# Shaping a minibinder against a bacterial collagenase-like protease

The target is a collagenase-like protease from a Bacteroidales bacterium, possibly just one domain of it: MFNRGFWDGYYLGRRLGEWSQRHSSSATKRKEFIGIATNYFSNLEVGEFVVQTGEINIGDEIIIMGPTTGVLETCITEIHNNHGKAEKAVKGEVFAVRVPDKIRRNDKLYKLVLNT

The starting binder has 89 residues: GLSLKEALRLLMRLYREDMRKLEAFVVEKIREGKSKKEIKEMAALFAVERHMQLKEIMKPHMEIDDELSDELAEMYDEEYERIIKKYLQ

Predicted complex (target, then binder):
Amino acid sequence: MFNRGFWDGYYLGRRLGEWSQRHSSSATKRKEFIGIATNYFSNLEVGEFVVQTGEINIGDEIIIMGPTTGVLETCITEIHNNHGKAEKAVKGEVFAVRVPDKIRRNDKLYKLVLNT
Amino acid sequence: GLSLKEALRLLMRLYREDMRKLEAFVVEKIREGKSKKEIKEMAALFAVERHMQLKEIMKPHMEIDDELSDELAEMYDEEYERIIKKYLQ
């Protein structure tokens, strides 16, 4: 489990931080803050989030960061809200996605976007 | 509006209804011939959808603070596991 924490949290966070500090406009990605985690369902392997700014779409690469969680990166393959499957979630909406590892309430949710 | 006791009673009623719906959902997917893996994944997202809807319904009646929200999530999580074990061994 130490190697898992290193690769899933510490190392990935360091690499993403280095990436966002690059000044190459065409190859550099940055984190865009989206919202926070509101719950995690361990048996279900699902995270619940609220969008505080911007939006989340199917296909987005996301980063979840927190003091206990570290850094977790995953890709959005399905989005669910209280009515079923959705194509996106926008400001004010609560949504759920599969998250393979435990996260904590108030962990920060970001999406990776290209620098412009 | 509702007193706190009335709101908690409503909350528990909605939760029990959601558990019946989750159980029915699992049974229906079994009848449709879905694989065990498919049913587990579909039921998981269904349960969280119900959890999100329950909290939306309750908004005008009571505040669901972090402690209650965590307790509700744990209740959905545990009952999901019980239902999956009951029907999908």
């Amino acid at each position: 489990m130490f190697n898992r924490g290193f690769w899933d949290g510490y190392y990935l966070g360091r690499r993403l931080g280095e990436w966002s500090q690059r000044h190459s406009s065409s190859a550099t990605k940055r984190k865009e803050f989206i919202g926070i985690a509101t719950n995690y369902f361990s048996n279900l392997e699902v995270g619940e989030f609220v969008v505080q700014t911007g939006e989340i779409n199917i296909g987005d690469e996301i980063i979840i960061m927190g003091p206990t969680t570290g850094v977790l990166e995953t890709c959005i393959t399905e989005i669910h809200n209280n009515h079923g499957k959705a194509e996106k979630a926008v400001k004010g909406e609560v949504f759920a996605v599969r998250v393979p590892d435990k996260i904590r309430r108030n962990d920060k949710l970001y999406k990776l976007v290209l620098n412009t | 509006g509702l007193s706190l006791k009335e709101a908690l009673r409503l909350l528990m009623r909605l939760y029990r209804e959601d558990m019946r719906k989750l159980e029915a959902f699992v049974v229906e997917k079994i009848r449709e011939g879905k694989s065990k893996k498919e049913i587990k994944e579909m039921a998981a997202l269904f349960a969280v959808e119900r959890h999100m809807q329950l909290k939306e319904i309750m908004k005008p009646h009571m505040e669901i603070d972090d402690e209650l929200s965590d307790e509700l999530a744990e209740m959905y999580d545990e009952e999901y596991e019980r239902i999956i074990k009951k029907y999908l061994q």

The site combines strands and loops of the target. The strands present a nonpolar surface made of F41, V46, V94, F95, A96 and V97, along with N39, E48 and R98. The loops contribute S42, N43 and L44, the stretch around H80 to N82, and R105. The binder meets this site with helix 2, which lies across the strands, and helix 3, which runs from R105 past N39 to the loop around N43.

All the complexes described here are models, and the binding outcomes are predicted from them, not measured. Each variant is compared with the parent sequence, meaning the best design up to that point.

## 1. D70Q

D70Q, in binder helix 3, is predicted to be deleterious. The aspartate forms a salt bridge with target R105, whereas the neutral glutamine only grazes R105 and N39. Binder K55 also loses its hydrogen bond to N39. The missing charge is the likely cause, and D70 stays.

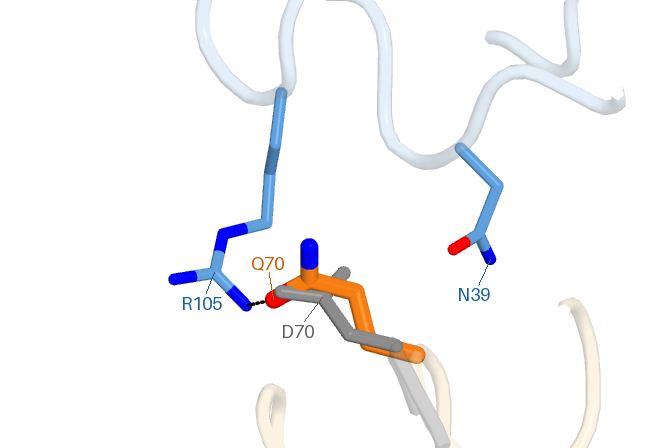
Close-up of D70Q with target N39 and R105, showing the old side chain in gray, the new one in orange and target residues in blue. In every panel, a dashed line is a polar contact in that particular model; the text goes by what most predictions agree on, which may be fewer bonds.

## 2. L45F

In helix 2, L45F is predicted to be strongly beneficial. The leucine rests against target V46, H80 and R98, and phenylalanine keeps these partners while also reaching V97. A broad, flat ring probably fills the space between them better, enough to outweigh the contacts that binder E41 loses with R98 and binder E49 with H80. F45 enters the parent sequence.

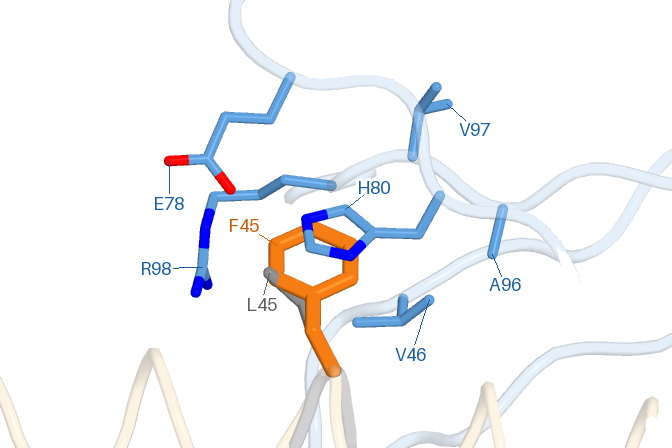
L45F among target V46, E78, H80, A96, V97 and R98.

## 3. V48L

The prediction for V48L, one turn along helix 2, is strongly deleterious. Valine touches target F41 and V46, and leucine adds A96. Elsewhere, however, binder M52 leaves V94, and the hydrogen bonds from binder K55 to N39 and binder S69 to R105 disappear. The larger side chain seems to disturb the seating of the binder, so the mutation is dropped.

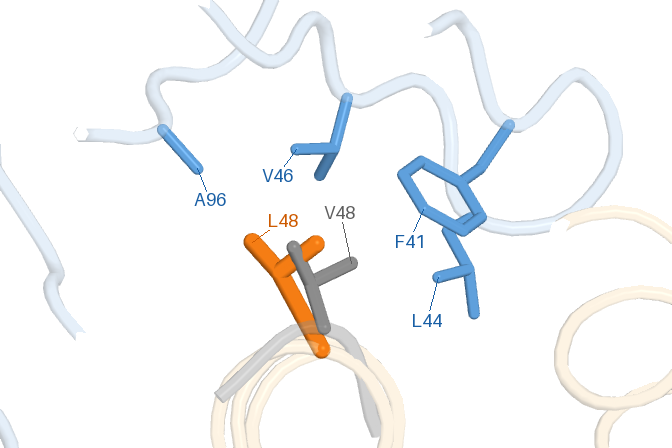
V48L facing target F41, L44, V46 and A96.

## 4. H51F

H51F is predicted to be beneficial. The binder's histidine lies against target F41 and hydrogen-bonds to E48. Phenylalanine gives up that bond but makes van der Waals contact with N39, F41 and E48. A nonpolar ring beside F41 appears to be worth more than the polar interaction, and F51 is carried forward with F45.

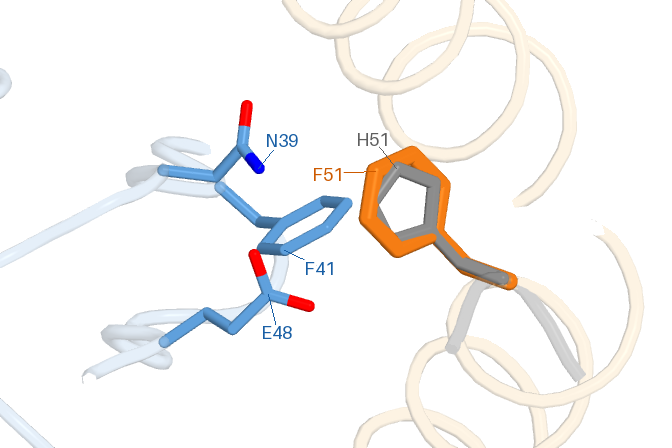
H51F with target N39, F41 and E48.

## 5. E56W

E56W comes out as neutral in the prediction. Both glutamate and tryptophan merely brush target N82 from this spot on helix 2. Even a large aromatic ring evidently finds little to bury here, and the parent sequence keeps E56.

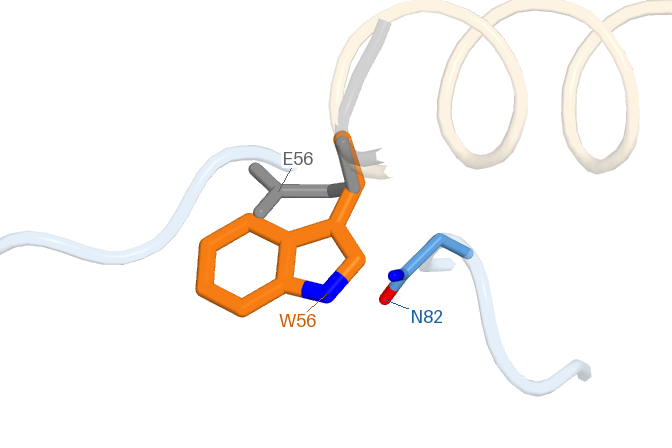
E56W near target N82.

## 6. D66Q

Back in helix 3, D66Q is predicted to be strongly deleterious. The aspartate both leans against target R105 and forms a salt bridge with it. Glutamine preserves the contact without the charge pairing, and binder M52 slips off A96. Proximity to the arginine is apparently not enough, so D66 remains.

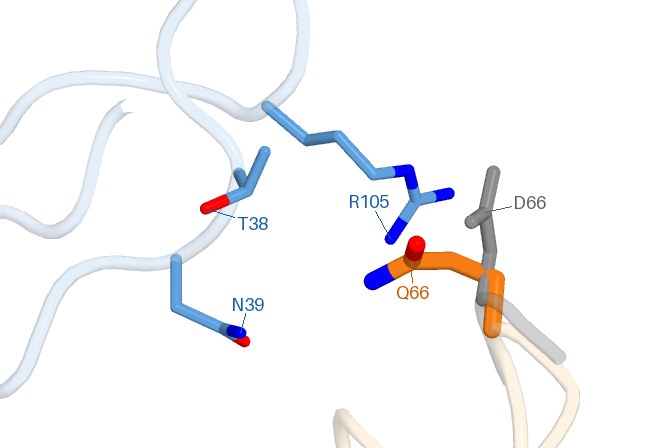
D66Q alongside target T38, N39 and R105.

## 7. F45Y

Adding a hydroxyl to the binder's ring with F45Y is predicted to be neutral. Tyrosine holds on to target H80 and R98 but trades V46 and V97 for E78, while binder V48 picks up A96. The more polar ring seems to exchange one set of contacts for a comparable one. With no clear gain, F45 stays.

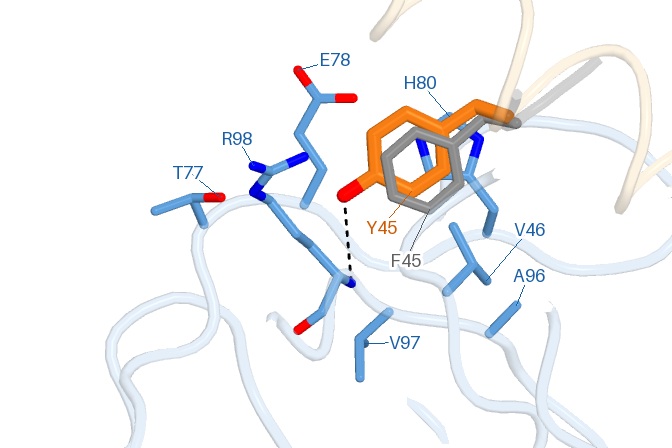
F45Y surrounded by target V46, T77, E78, H80, A96, V97 and R98.

## 8. D70E

For D70E, the predicted effect is neutral. Glutamate makes the same salt bridge to target R105 as aspartate, despite its extra methylene. Glutamine is about the same size and fared worse, which suggests that charge matters more than length at binder position 70. The parent sequence is unchanged.

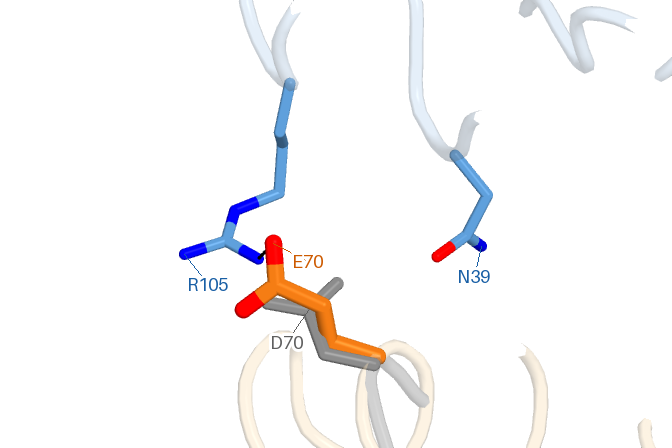
D70E with target N39 and R105.

## 9. A44V

A44V, in helix 2, is predicted to be deleterious. Valine touches target L44 just as alanine does and finds no new partner. Farther along the helix, binder F51 and M52 lose contact with E48, and M52 also loses A96. The branched side chain may nudge the helix out of position, and A44 is retained.

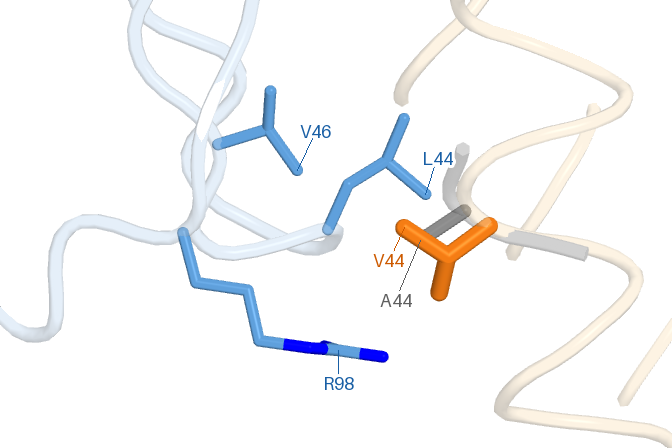
A44V near target L44, V46 and R98.

## 10. D77N

The helix 3 mutation D77N is predicted to be neutral. The aspartate nestles against target F41 through L44, hydrogen-bonding to the backbone of S42, N43 and L44 and to the N43 side chain. Asparagine keeps the backbone bonds to S42 and N43, loses those to L44 and the N43 side chain, and gains one to the S42 side chain. Shape and hydrogen bonding seem to count for more than charge in this loop. D77 stays in place.

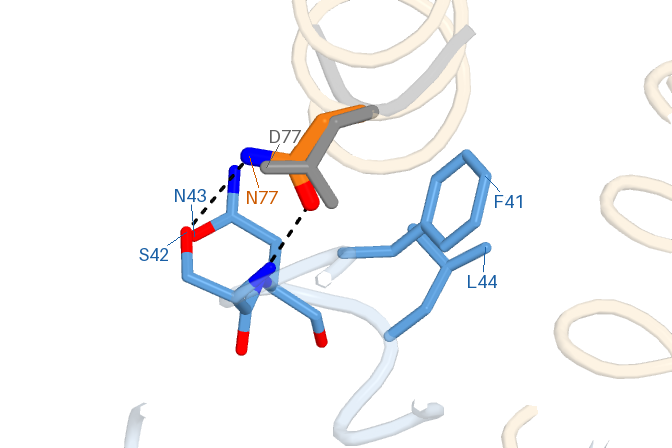
D77N against target F41, S42, N43 and L44.

## 11. D66R

Reversing the charge with D66R is predicted to be strongly deleterious. The binder's new arginine still touches target R105, but like charges now sit where the salt bridge was. Binder S69 loses its hydrogen bond to N39, F51 loses E48 and M52 loses A96, and new contacts from binder E41 to R98 and V48 to A96 do not compensate. Since glutamine also fared badly, losing the acid probably explains much of the damage. D66 is kept.

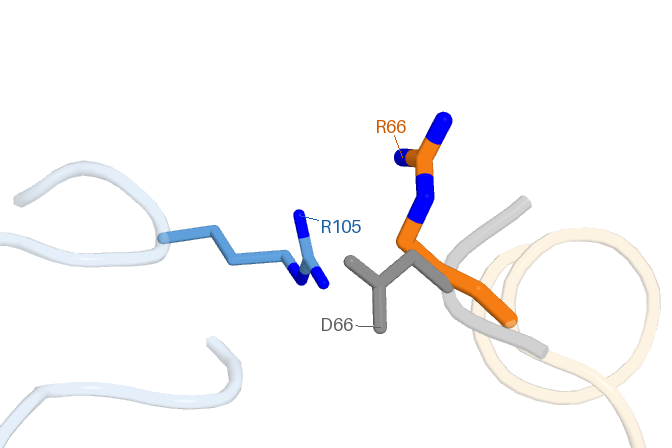
D66R next to target R105.

## 12. S69R

S69R, a turn farther along helix 3, is predicted to be deleterious. Serine hydrogen-bonds to target N39, while arginine simply lies against it and brings a positive charge close to R105. Binder M52 again loses A96. The missing bond and the repulsion could both contribute, and the variant is set aside.

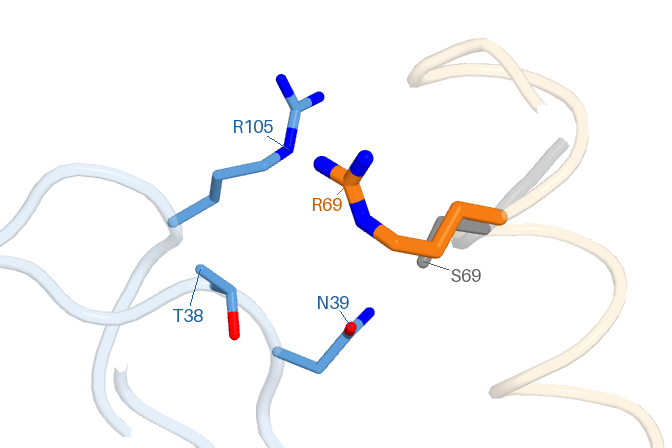
S69R with target T38, N39 and R105.

## 13. K55L

With K55L in helix 2, the predicted outcome is deleterious. Lysine forms a salt bridge with target E48, whereas leucine has no persistent contact with the target. Binder F51 also loses E48, and M52 loses F95 and A96. The charge pair may help hold this part of the helix against the strands, so K55 remains.

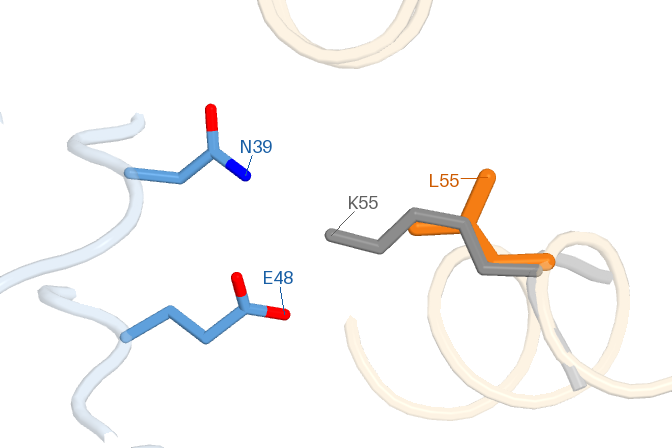
K55L near target N39 and E48.

## 14. M52H

M52H is predicted to be strongly deleterious. The binder's methionine spreads over target E48, N81, N82, V94, F95 and A96, but histidine reaches only N82 and V94. Binder F51 loses E48, and S69 loses its bond to N39. A rigid, polar ring presumably cannot follow this surface as a flexible, nonpolar chain can. M52 stays.

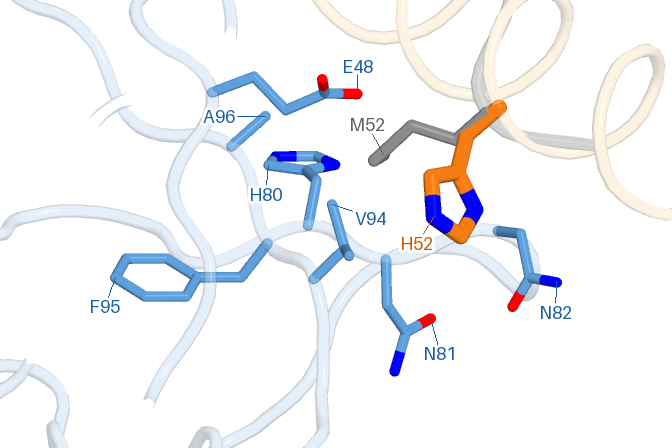
M52H among target E48, H80, N81, N82, V94, F95 and A96.

## 15. V48A

V48A is predicted to be beneficial. Valine presses against target F41 and V46, while alanine only skims L44, V46 and A96, so the position's own contacts do not explain the gain. The neighboring binder residue A47, however, now meets L44. Together with the leucine result, this suggests that less bulk at position 48 lets helix 2 settle more comfortably. A48 joins the parent sequence.

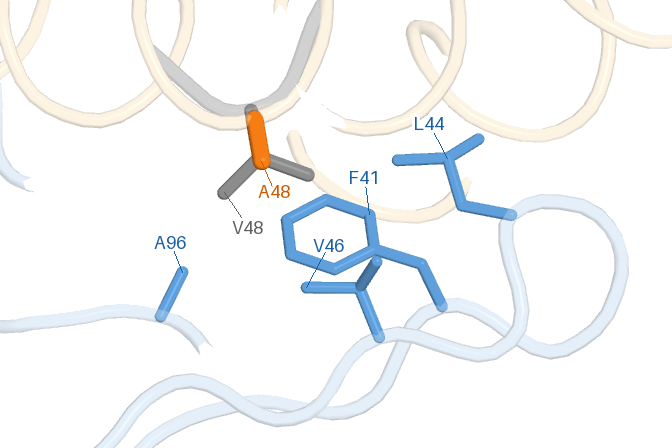
V48A facing target F41, L44, V46 and A96.

## 16. A47E

Next door on helix 2, A47E is predicted to be deleterious. Glutamate keeps alanine's contact with target L44, and binder Q53 shifts its hydrogen bond from the side chain of N82 to its backbone. These small changes offer no clear explanation, though placing a carboxylate against a leucine may be costly. A47 is retained.

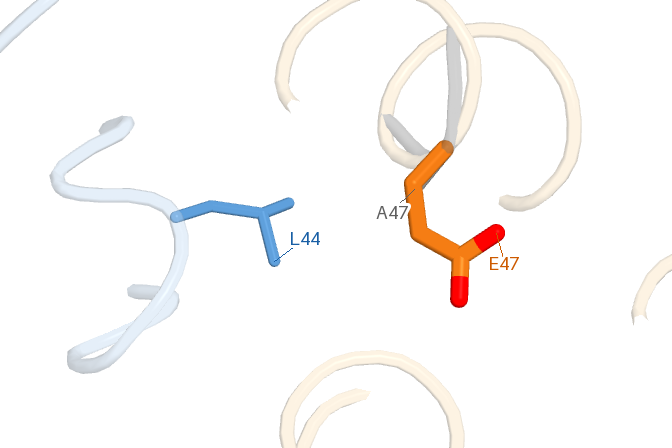
A47E beside target L44.

## The final design

The best design carries L45F, V48A and H51F: GLSLKEALRLLMRLYREDMRKLEAFVVEKIREGKSKKEIKEMAAFFAAERFMQLKEIMKPHMEIDDELSDELAEMYDEEYERIIKKYLQ

It is predicted to bind much better than the starting binder, and its interface is modeled with confidence. All three mutations lie in helix 2.

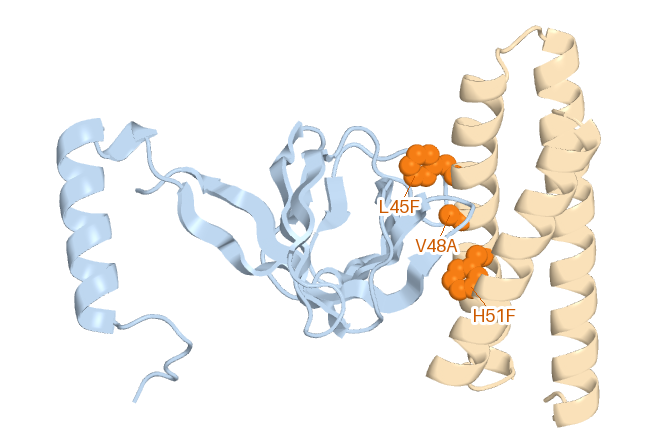
The whole final complex, with the target in pale blue, the binder in pale orange and the side chains that differ from the start as orange spheres.

## What this target wants from a binder

The predictions favor a closely fitted, mostly nonpolar face on binder helix 2. Position 45 does best with an aromatic ring near target H80 and R98, either phenylalanine or tyrosine. Position 51 favors phenylalanine beside target F41, and position 52 favors methionine over histidine against V94 to A96. Around these large residues, alanine is preferred at binder positions 44, 47 and 48, where every bulkier side chain compared with it fares worse.

Around that face, the predictions favor complementary polar groups. Target R105 calls for acids at binder positions 66 and 70, with aspartate or glutamate serving at 70. Target E48 pairs with binder K55, and target N39 with the hydroxyl of binder S69. At binder position 77, aspartate or asparagine can hydrogen-bond to the target loop around N43.

The changes to avoid, on these predictions, are removing the salt bridges, putting positive charge near target R105, and crowding the small positions of helix 2. Added bulk at the rim, as with tryptophan at binder position 56, brings no expected gain.